Substitutions in a nanobody against a Nitrospira BamD-like protein

The target is an outer membrane lipoprotein BamD-like domain-containing protein from Nitrospira, or possibly one domain of it: MKTARLVLCALCITVLFGCSDKAKELLETAAFEESQSNFPHALEIYQELARTYPESREGEIARARIADLKSRQ

The starting binder is a nanobody (VHH) of 118 residues: ELQLVESGGGLVQAGGSLTVSCAASGFLFSNAFLGWSRQAPGKERELVAYIIIGDITFYEDTVKGRFTISRDNAKNTLYLQMNSLKPEDTAMYYCARKVGPRSPFDYWGQGTQVTVSG

Predicted complex (target, then binder):
Amino acid sequence: MKTARLVLCALCITVLFGCSDKAKELLETAAFEESQSNFPHALEIYQELARTYPESREGEIARARIADLKSRQ
Amino acid sequence: ELQLVESGGGLVQAGGSLTVSCAASGFLFSNAFLGWSRQAPGKERELVAYIIIGDITFYEDTVKGRFTISRDNAKNTLYLQMNSLKPEDTAMYYCARKVGPRSPFDYWGQGTQVTVSG
């Protein structure tokens, strides 16, 4: 059903487009915090991003950043 | 004084490749969010690619897989490599900067013209 798919896509589109936009926003914010040497806050945001959007490109990047930041102890 | 100077535009045949460059000064280049926008005649300027801290890149859907944004922090230079060019890519290309995730992109250069024939 176009309407049912559109309504689900409106939720998933707002979530998917919102997920894409929100995931990008989280990634940009975490990267900014990292650039300011606010490592605990950057890590927190990367972890939220990876948990909330695990299958997104942004989530994949976040997991890589988390691993790197943790490896520096 | 902030400066963004685009160069490298030109005429290219469809299917061809071209790299445009943006020389930047007057700000901390490595921490900036940098992007490329384009404006075709009679159209609004549209952001086509941007790069953020950590060299994380984003692309508008119509250029994904064909365009590559990159930068050289040692040279304070932003690049846009454009492959598989189409007549629809004809536009004035502008580089831009914003200071953080909630700021708008700002444009200071005159742009560089890319014209794709065929």

The site is a helical surface of the target. At the start, target E28 forms a salt bridge with binder K98, accepts a hydrogen bond from binder Y50, and lies against binder F33 and P101. Around it, the binding loops (CDR1 to CDR3) meet target K24, L27, A31, F32, S35, R57 and I61. Numbering is sequential along each chain and follows no antibody scheme.

All structures and binding effects described here are computed predictions, not measurements. Each trial alters the working design, the best one so far, and is compared with it.

1. K98R, in CDR3, leaves predicted binding about the same. Arginine forms a salt bridge with target E28 just as lysine does, so either long, positive side chain seems able to serve this carboxylate. The working design keeps K98.

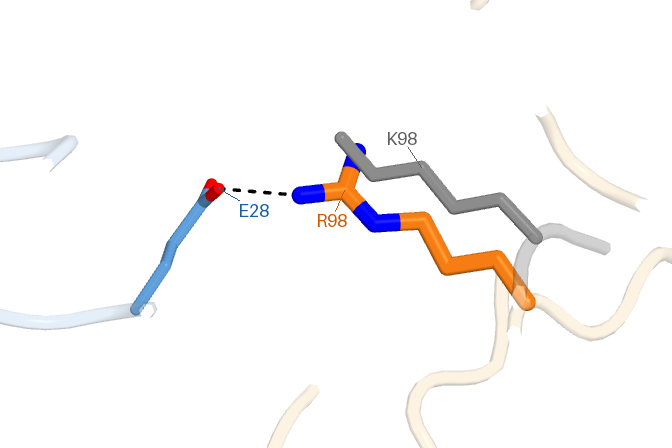
K98R is shown with target E28, with the old side chain in gray, the new one in orange and the target residue in blue. Each close-up shows one of several predicted models, with close polar atoms joined by dashes; the text goes by what most predictions agree on, which may be fewer bonds.

2. I52M, in CDR2, is predicted to bind about as well as the working design and is not kept. Isoleucine rests against target A31, and the longer methionine also reaches target E28. Binder F33 loses its own contact with E28, however, so the gain and the loss may cancel.

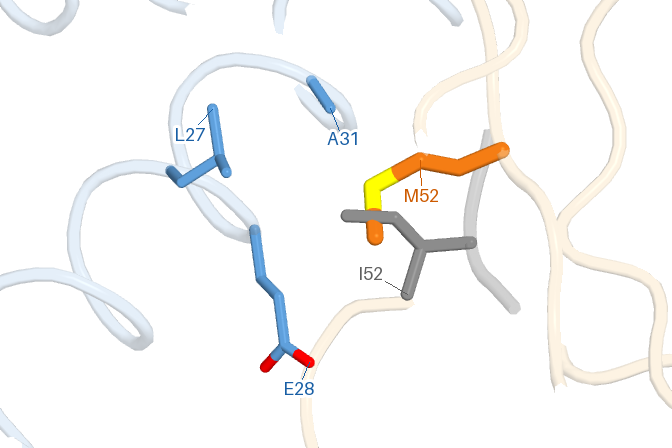
I52M is shown with target L27, E28 and A31.

3. F58W/P101F makes no clear difference to predicted binding. In CDR2, W58 keeps the contact with target K24 but not L27. In CDR3, F101 keeps target F32 but not E28. The binder shifts: its K98 trades the E28 salt bridge for contact with F32, and its I53 leaves target A31. The larger rings rearrange the interface without evident benefit, and neither is kept.

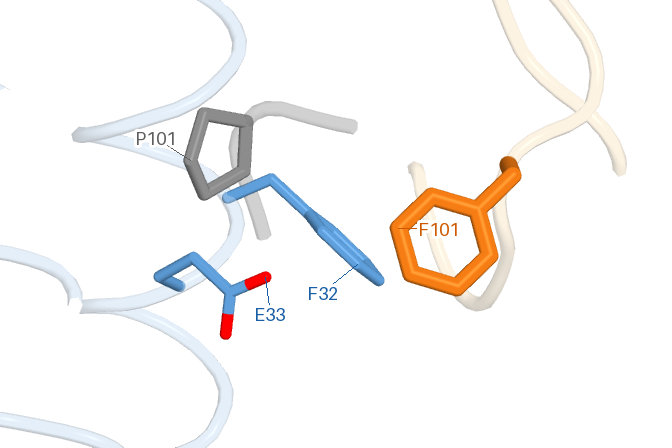
P101F is shown with target F32 and E33, with the old binder laid onto the new pose.

4. G54F, in CDR2, is predicted to bind better. Glycine has no side chain and makes no lasting contact, whereas phenylalanine lies against target E34 and R65. Charged residues have hydrocarbon stems on which a ring can rest, and covering this extra surface probably explains the gain. G54F enters the working design.

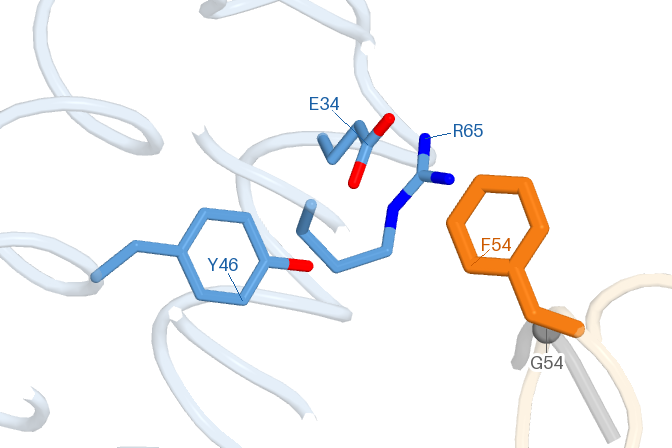
G54F is shown with target E34, Y46 and R65.

5. With I53P, also in CDR2, predicted binding is much stronger. Proline touches target A31 and S35, as isoleucine does. The difference appears in the neighboring binder F54, which gains A31 and S35 while leaving target R65. Proline restricts the backbone and may shape the loop so that the aromatic ring sits better on the helix. I53P is carried forward with G54F.

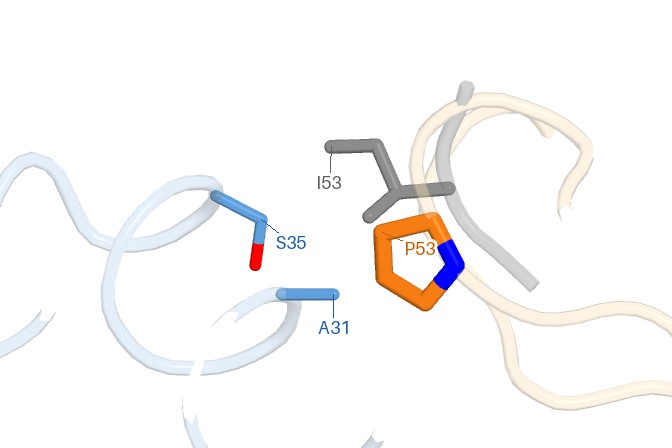
I53P is shown with target A31 and S35.

6. F33N, in CDR1, is expected to hurt binding. In the working design, F33 lies against target E28 and F32, and the smaller, polar asparagine holds neither. Binder P53 also loses target A31. A new hydrogen bond from binder T57 to target R57 apparently fails to make up for the lost packing, and F33 stays.

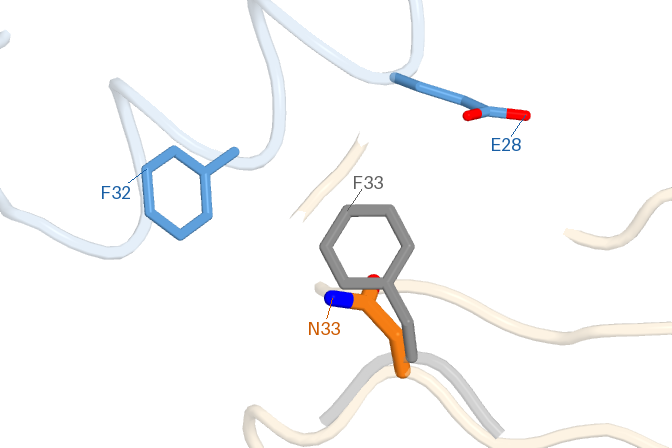
F33N is shown with target E28 and F32.

7. F54A is predicted to bind worse. Cutting the CDR2 ring back to a methyl group removes its contacts with target A31, E34 and S35, although binder I52 picks up A31. This supports the idea that the earlier gain comes from the large side chain, beyond any effect of replacing a flexible glycine. F54 is retained.

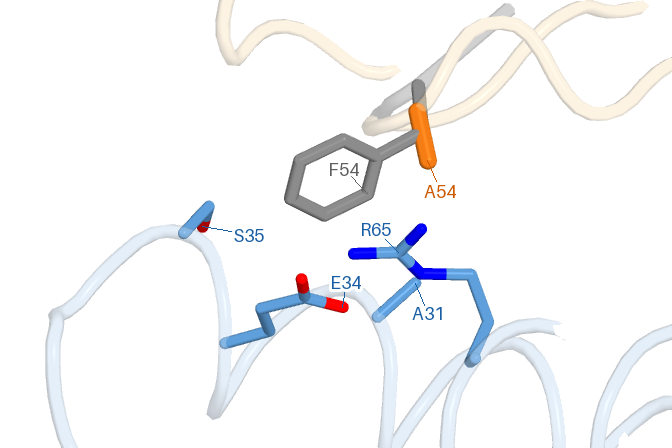
F54A is shown with target A31, E34, S35 and R65.

8. K98R/F105Y, both in CDR3, gives stronger predicted binding. R98 preserves the salt bridge with target E28, and position 105 has no persistent target contact before or after, so the contacts do not explain the gain. K98R alone is neutral in trial 1, but on an earlier design, and F105Y is not tested alone. The credit goes to the pair, and both join the working design.

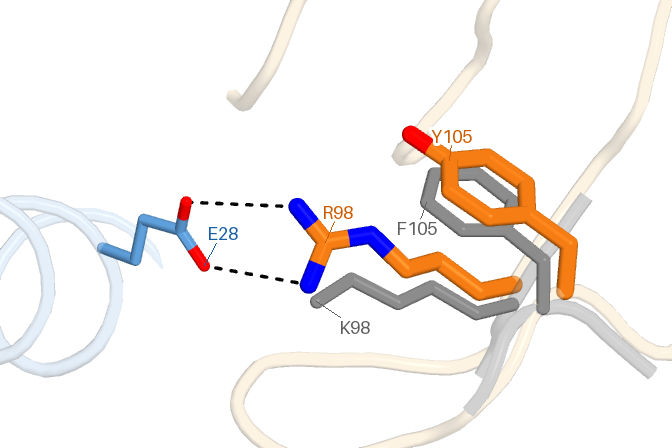
K98R/F105Y is shown with target E28.

9. P53Y weakens predicted binding. Tyrosine keeps this CDR2 position in touch with target A31 and S35 and adds E34, while binder F58 gains target L27. Yet binder F54 loses A31 and S35. The bulky residue may displace its neighbor, or the loop may miss the constraint of proline. A side chain can touch more of the target while the design suffers, and P53 stays.

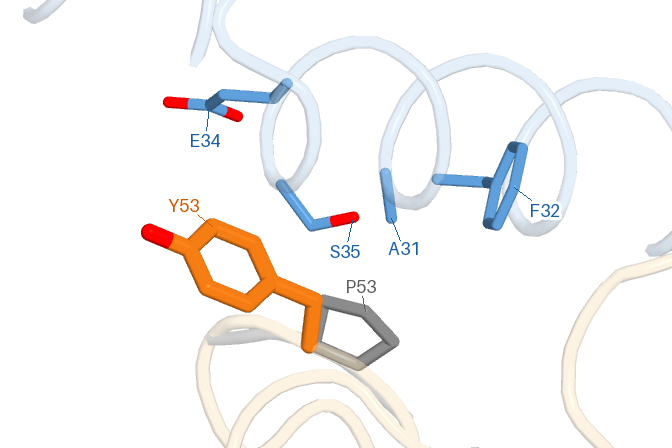
P53Y is shown with target A31, F32, E34 and S35.

10. R102K, in CDR3, is expected neither to help nor to hurt. In the working design, R102 forms a salt bridge with target E25. Lysine keeps that bridge and also rests against the glutamate, suggesting that either positive side chain suits the position. R102 remains.

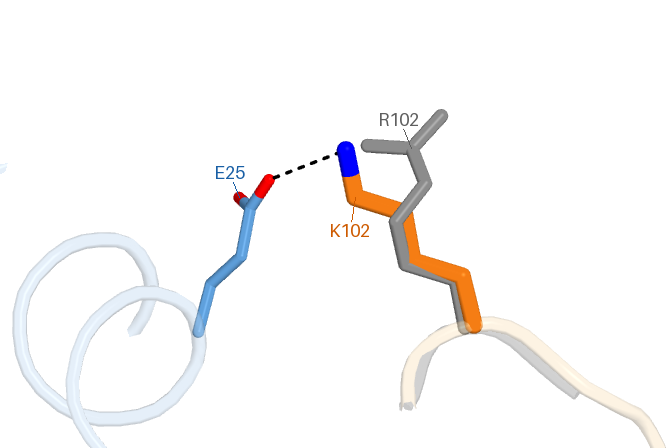
R102K is shown with target E25.

11. Y50R/V99T is predicted to bind worse and is set aside. In CDR2, Y50 both lies against target E28 and hydrogen-bonds to it, and arginine replaces these contacts with a salt bridge. In CDR3, residue 99 only grazes target F32 either way. Since binder R98 already pairs with E28, a second charge may be a poor exchange for the ring, but the two substitutions are not tested separately.

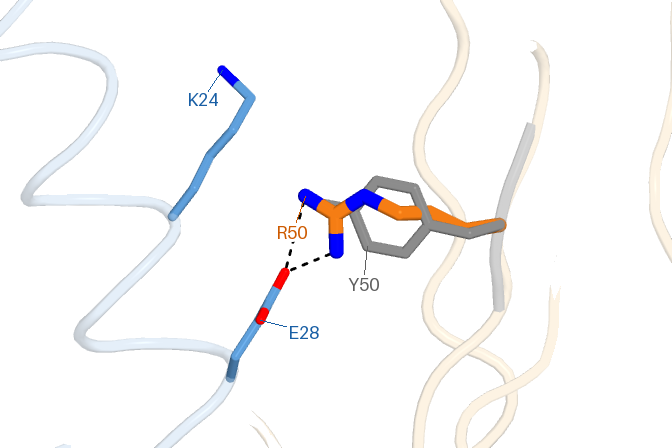
Y50R is shown with target K24 and E28.

12. With F33I, predicted binding is weaker. Isoleucine keeps this CDR1 position hydrophobic but, like asparagine, fails to maintain contact with target E28 and F32. Hydrophobic character alone seems insufficient, and the reach and flat face of the ring probably matter. The working design keeps F33.

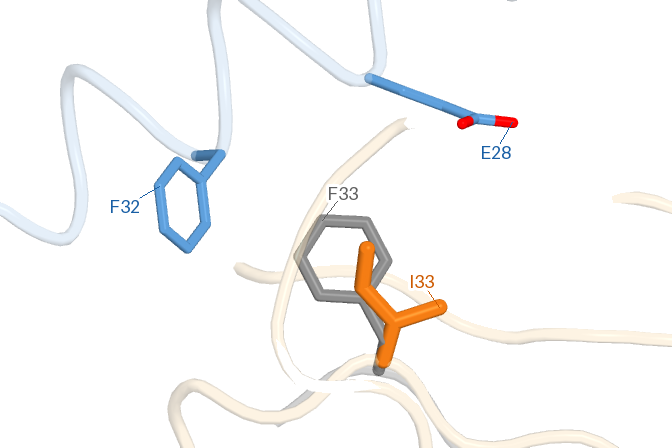
F33I is shown with target E28 and F32.

13. F33Y is expected to hurt binding. Tyrosine still meets target F32, but a hydrogen bond to the backbone of target E28 replaces the packing against that residue, which binder F58 now touches. The hydroxyl may cost more to remove from water than its bond repays, or it may push the ring out of place. Phenylalanine stays, having outperformed all three replacements in the predictions.

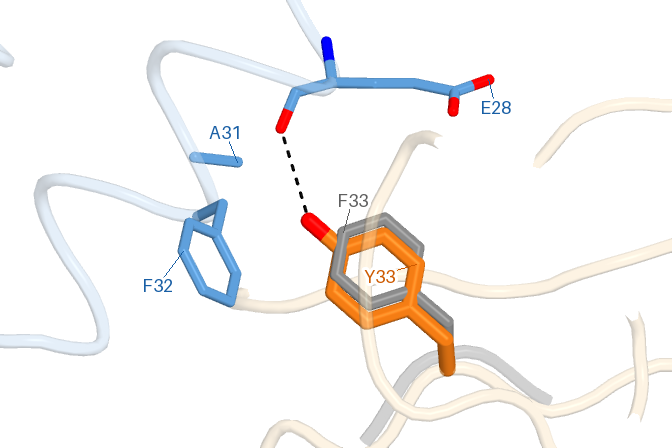
F33Y is shown with target E28, A31 and F32.

14. N31D/T57D leaves predicted binding essentially unchanged. In CDR1, binder D31 touches target S35 as asparagine does. In CDR2, binder D57 keeps the backbone hydrogen bond to target R57 and adds a salt bridge with it. Such a pair may yield little because both charges already interact well with water. Neither substitution is kept.

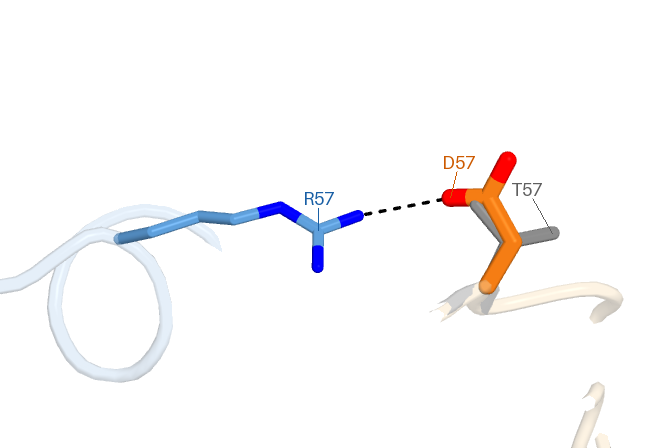
Binder T57D is shown with target R57.

15. F54A/R102G is predicted to bind worse. F54, which in the current working design contacts target A31, E34, S35 and R65, gives way to an alanine that only brushes E34 and R65. Glycine at 102 removes the CDR3 salt bridge with target E25. F54A alone is unfavorable in trial 7, so this result cannot show what the bridge is worth. Both substitutions are dropped.

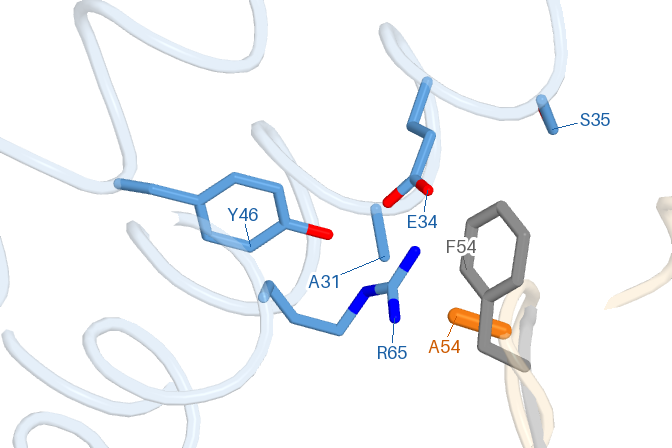
F54A is shown with target A31, E34, S35, Y46 and R65.

16. R98V makes predicted binding much weaker. The short, uncharged valine loses the salt bridge from CDR3 to target E28 and makes no stable contact in its place. The change reaches CDR2, where P53 loses target A31 and F54 loses target S35, although F58 gains E28. The bridge seems to help position the whole binder, and R98 stays.

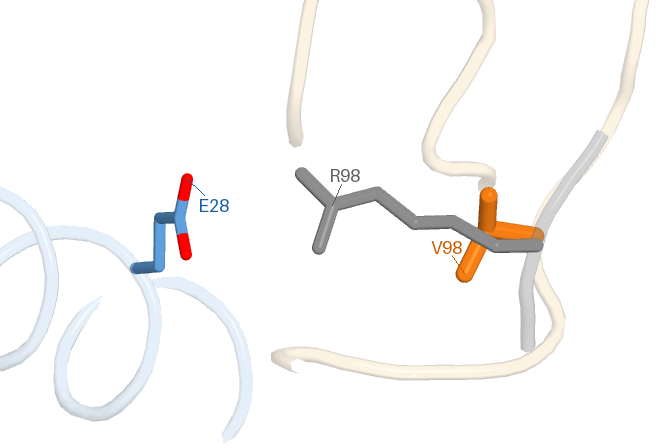
R98V is shown with target E28.

17. G100K, in CDR3, has little effect on predicted binding. Glycine makes only glancing contact with target F32, whereas lysine lies against it. The cost of ordering a flexible side chain may offset the added contact. The working design keeps G100.

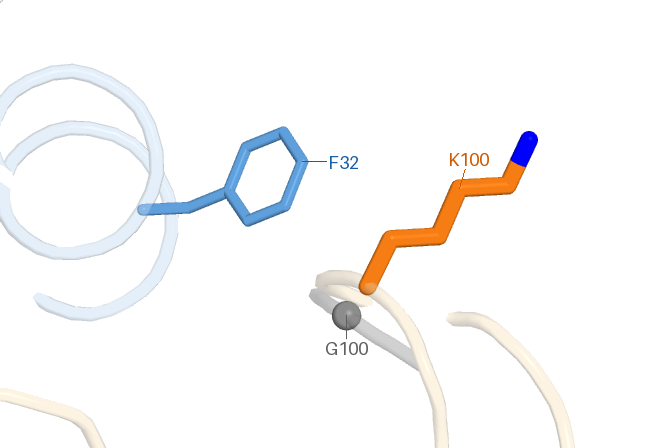
G100K is shown with target F32.

18. P53R is predicted to bind much worse and is not kept. Arginine holds target S35 but loses A31, and binder F54 loses both, while binder F58 gains target L27. Tyrosine at this CDR2 position disturbs F54 in the same way, which strengthens the inference that the compact, rigid proline serves by seating its neighbor.

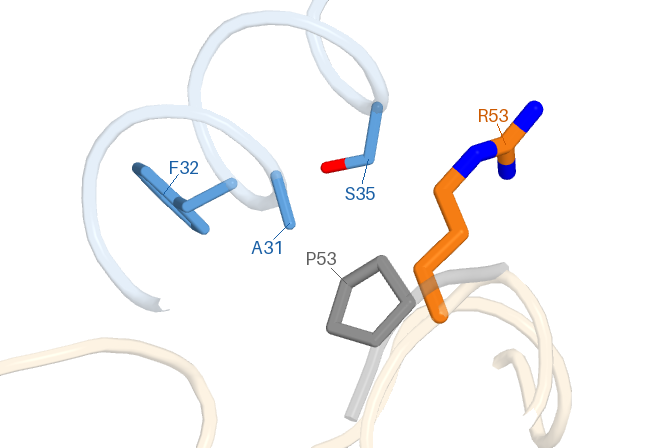
P53R is shown with target A31, F32 and S35.

The best design overall is the working design reached in trial 8, which carries I53P/G54F/K98R/F105Y. It is predicted to bind much better than the starting nanobody, and its interface is modelled with confidence.

Its sequence is: ELQLVESGGGLVQAGGSLTVSCAASGFLFSNAFLGWSRQAPGKERELVAYIIPFDITFYEDTVKGRFTISRDNAKNTLYLQMNSLKPEDTAMYYCARRVGPRSPYDYWGQGTQVTVSG

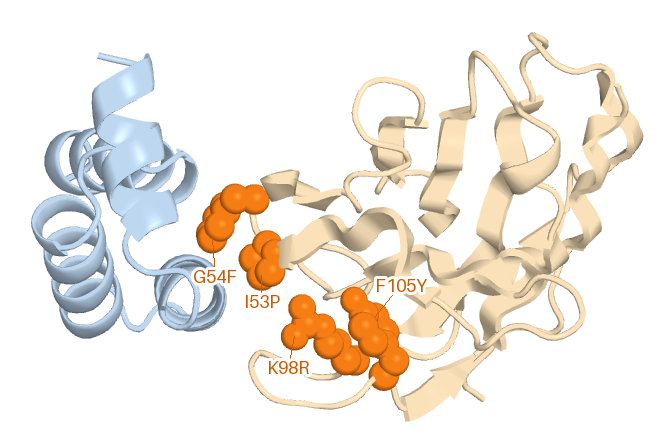
The final complex is shown with the target in pale blue, the binder in pale orange and the side chains that differ from the start as orange spheres.

Against this target, the predictions favor a binder that surrounds target E28 with both charge and packing. Binder position 98 needs a long, positive side chain, arginine or lysine, for the salt bridge. Binder Y50 supplies a ring and a hydrogen bond, while phenylalanine at 33 spans target E28 and F32, as does binder P101. The predictions also favor proline at binder 53 followed by phenylalanine at 54, which together cover target A31, E34, S35 and R65.

Other binder positions look more tolerant. Arginine or lysine at 102 pairs with target E25, and the added contacts tried at 52, 57 and 100 bring no clear predicted gain. Binder Y105 is supported only in combination with R98.

The predictions argue against a short, uncharged residue at binder 98, a small one at 54, or a bulky one at 53 that draws F54 away from target A31 and S35. They also disfavor replacing F33, even with tyrosine, and, less certainly, trading Y50 for a second positive charge at target E28.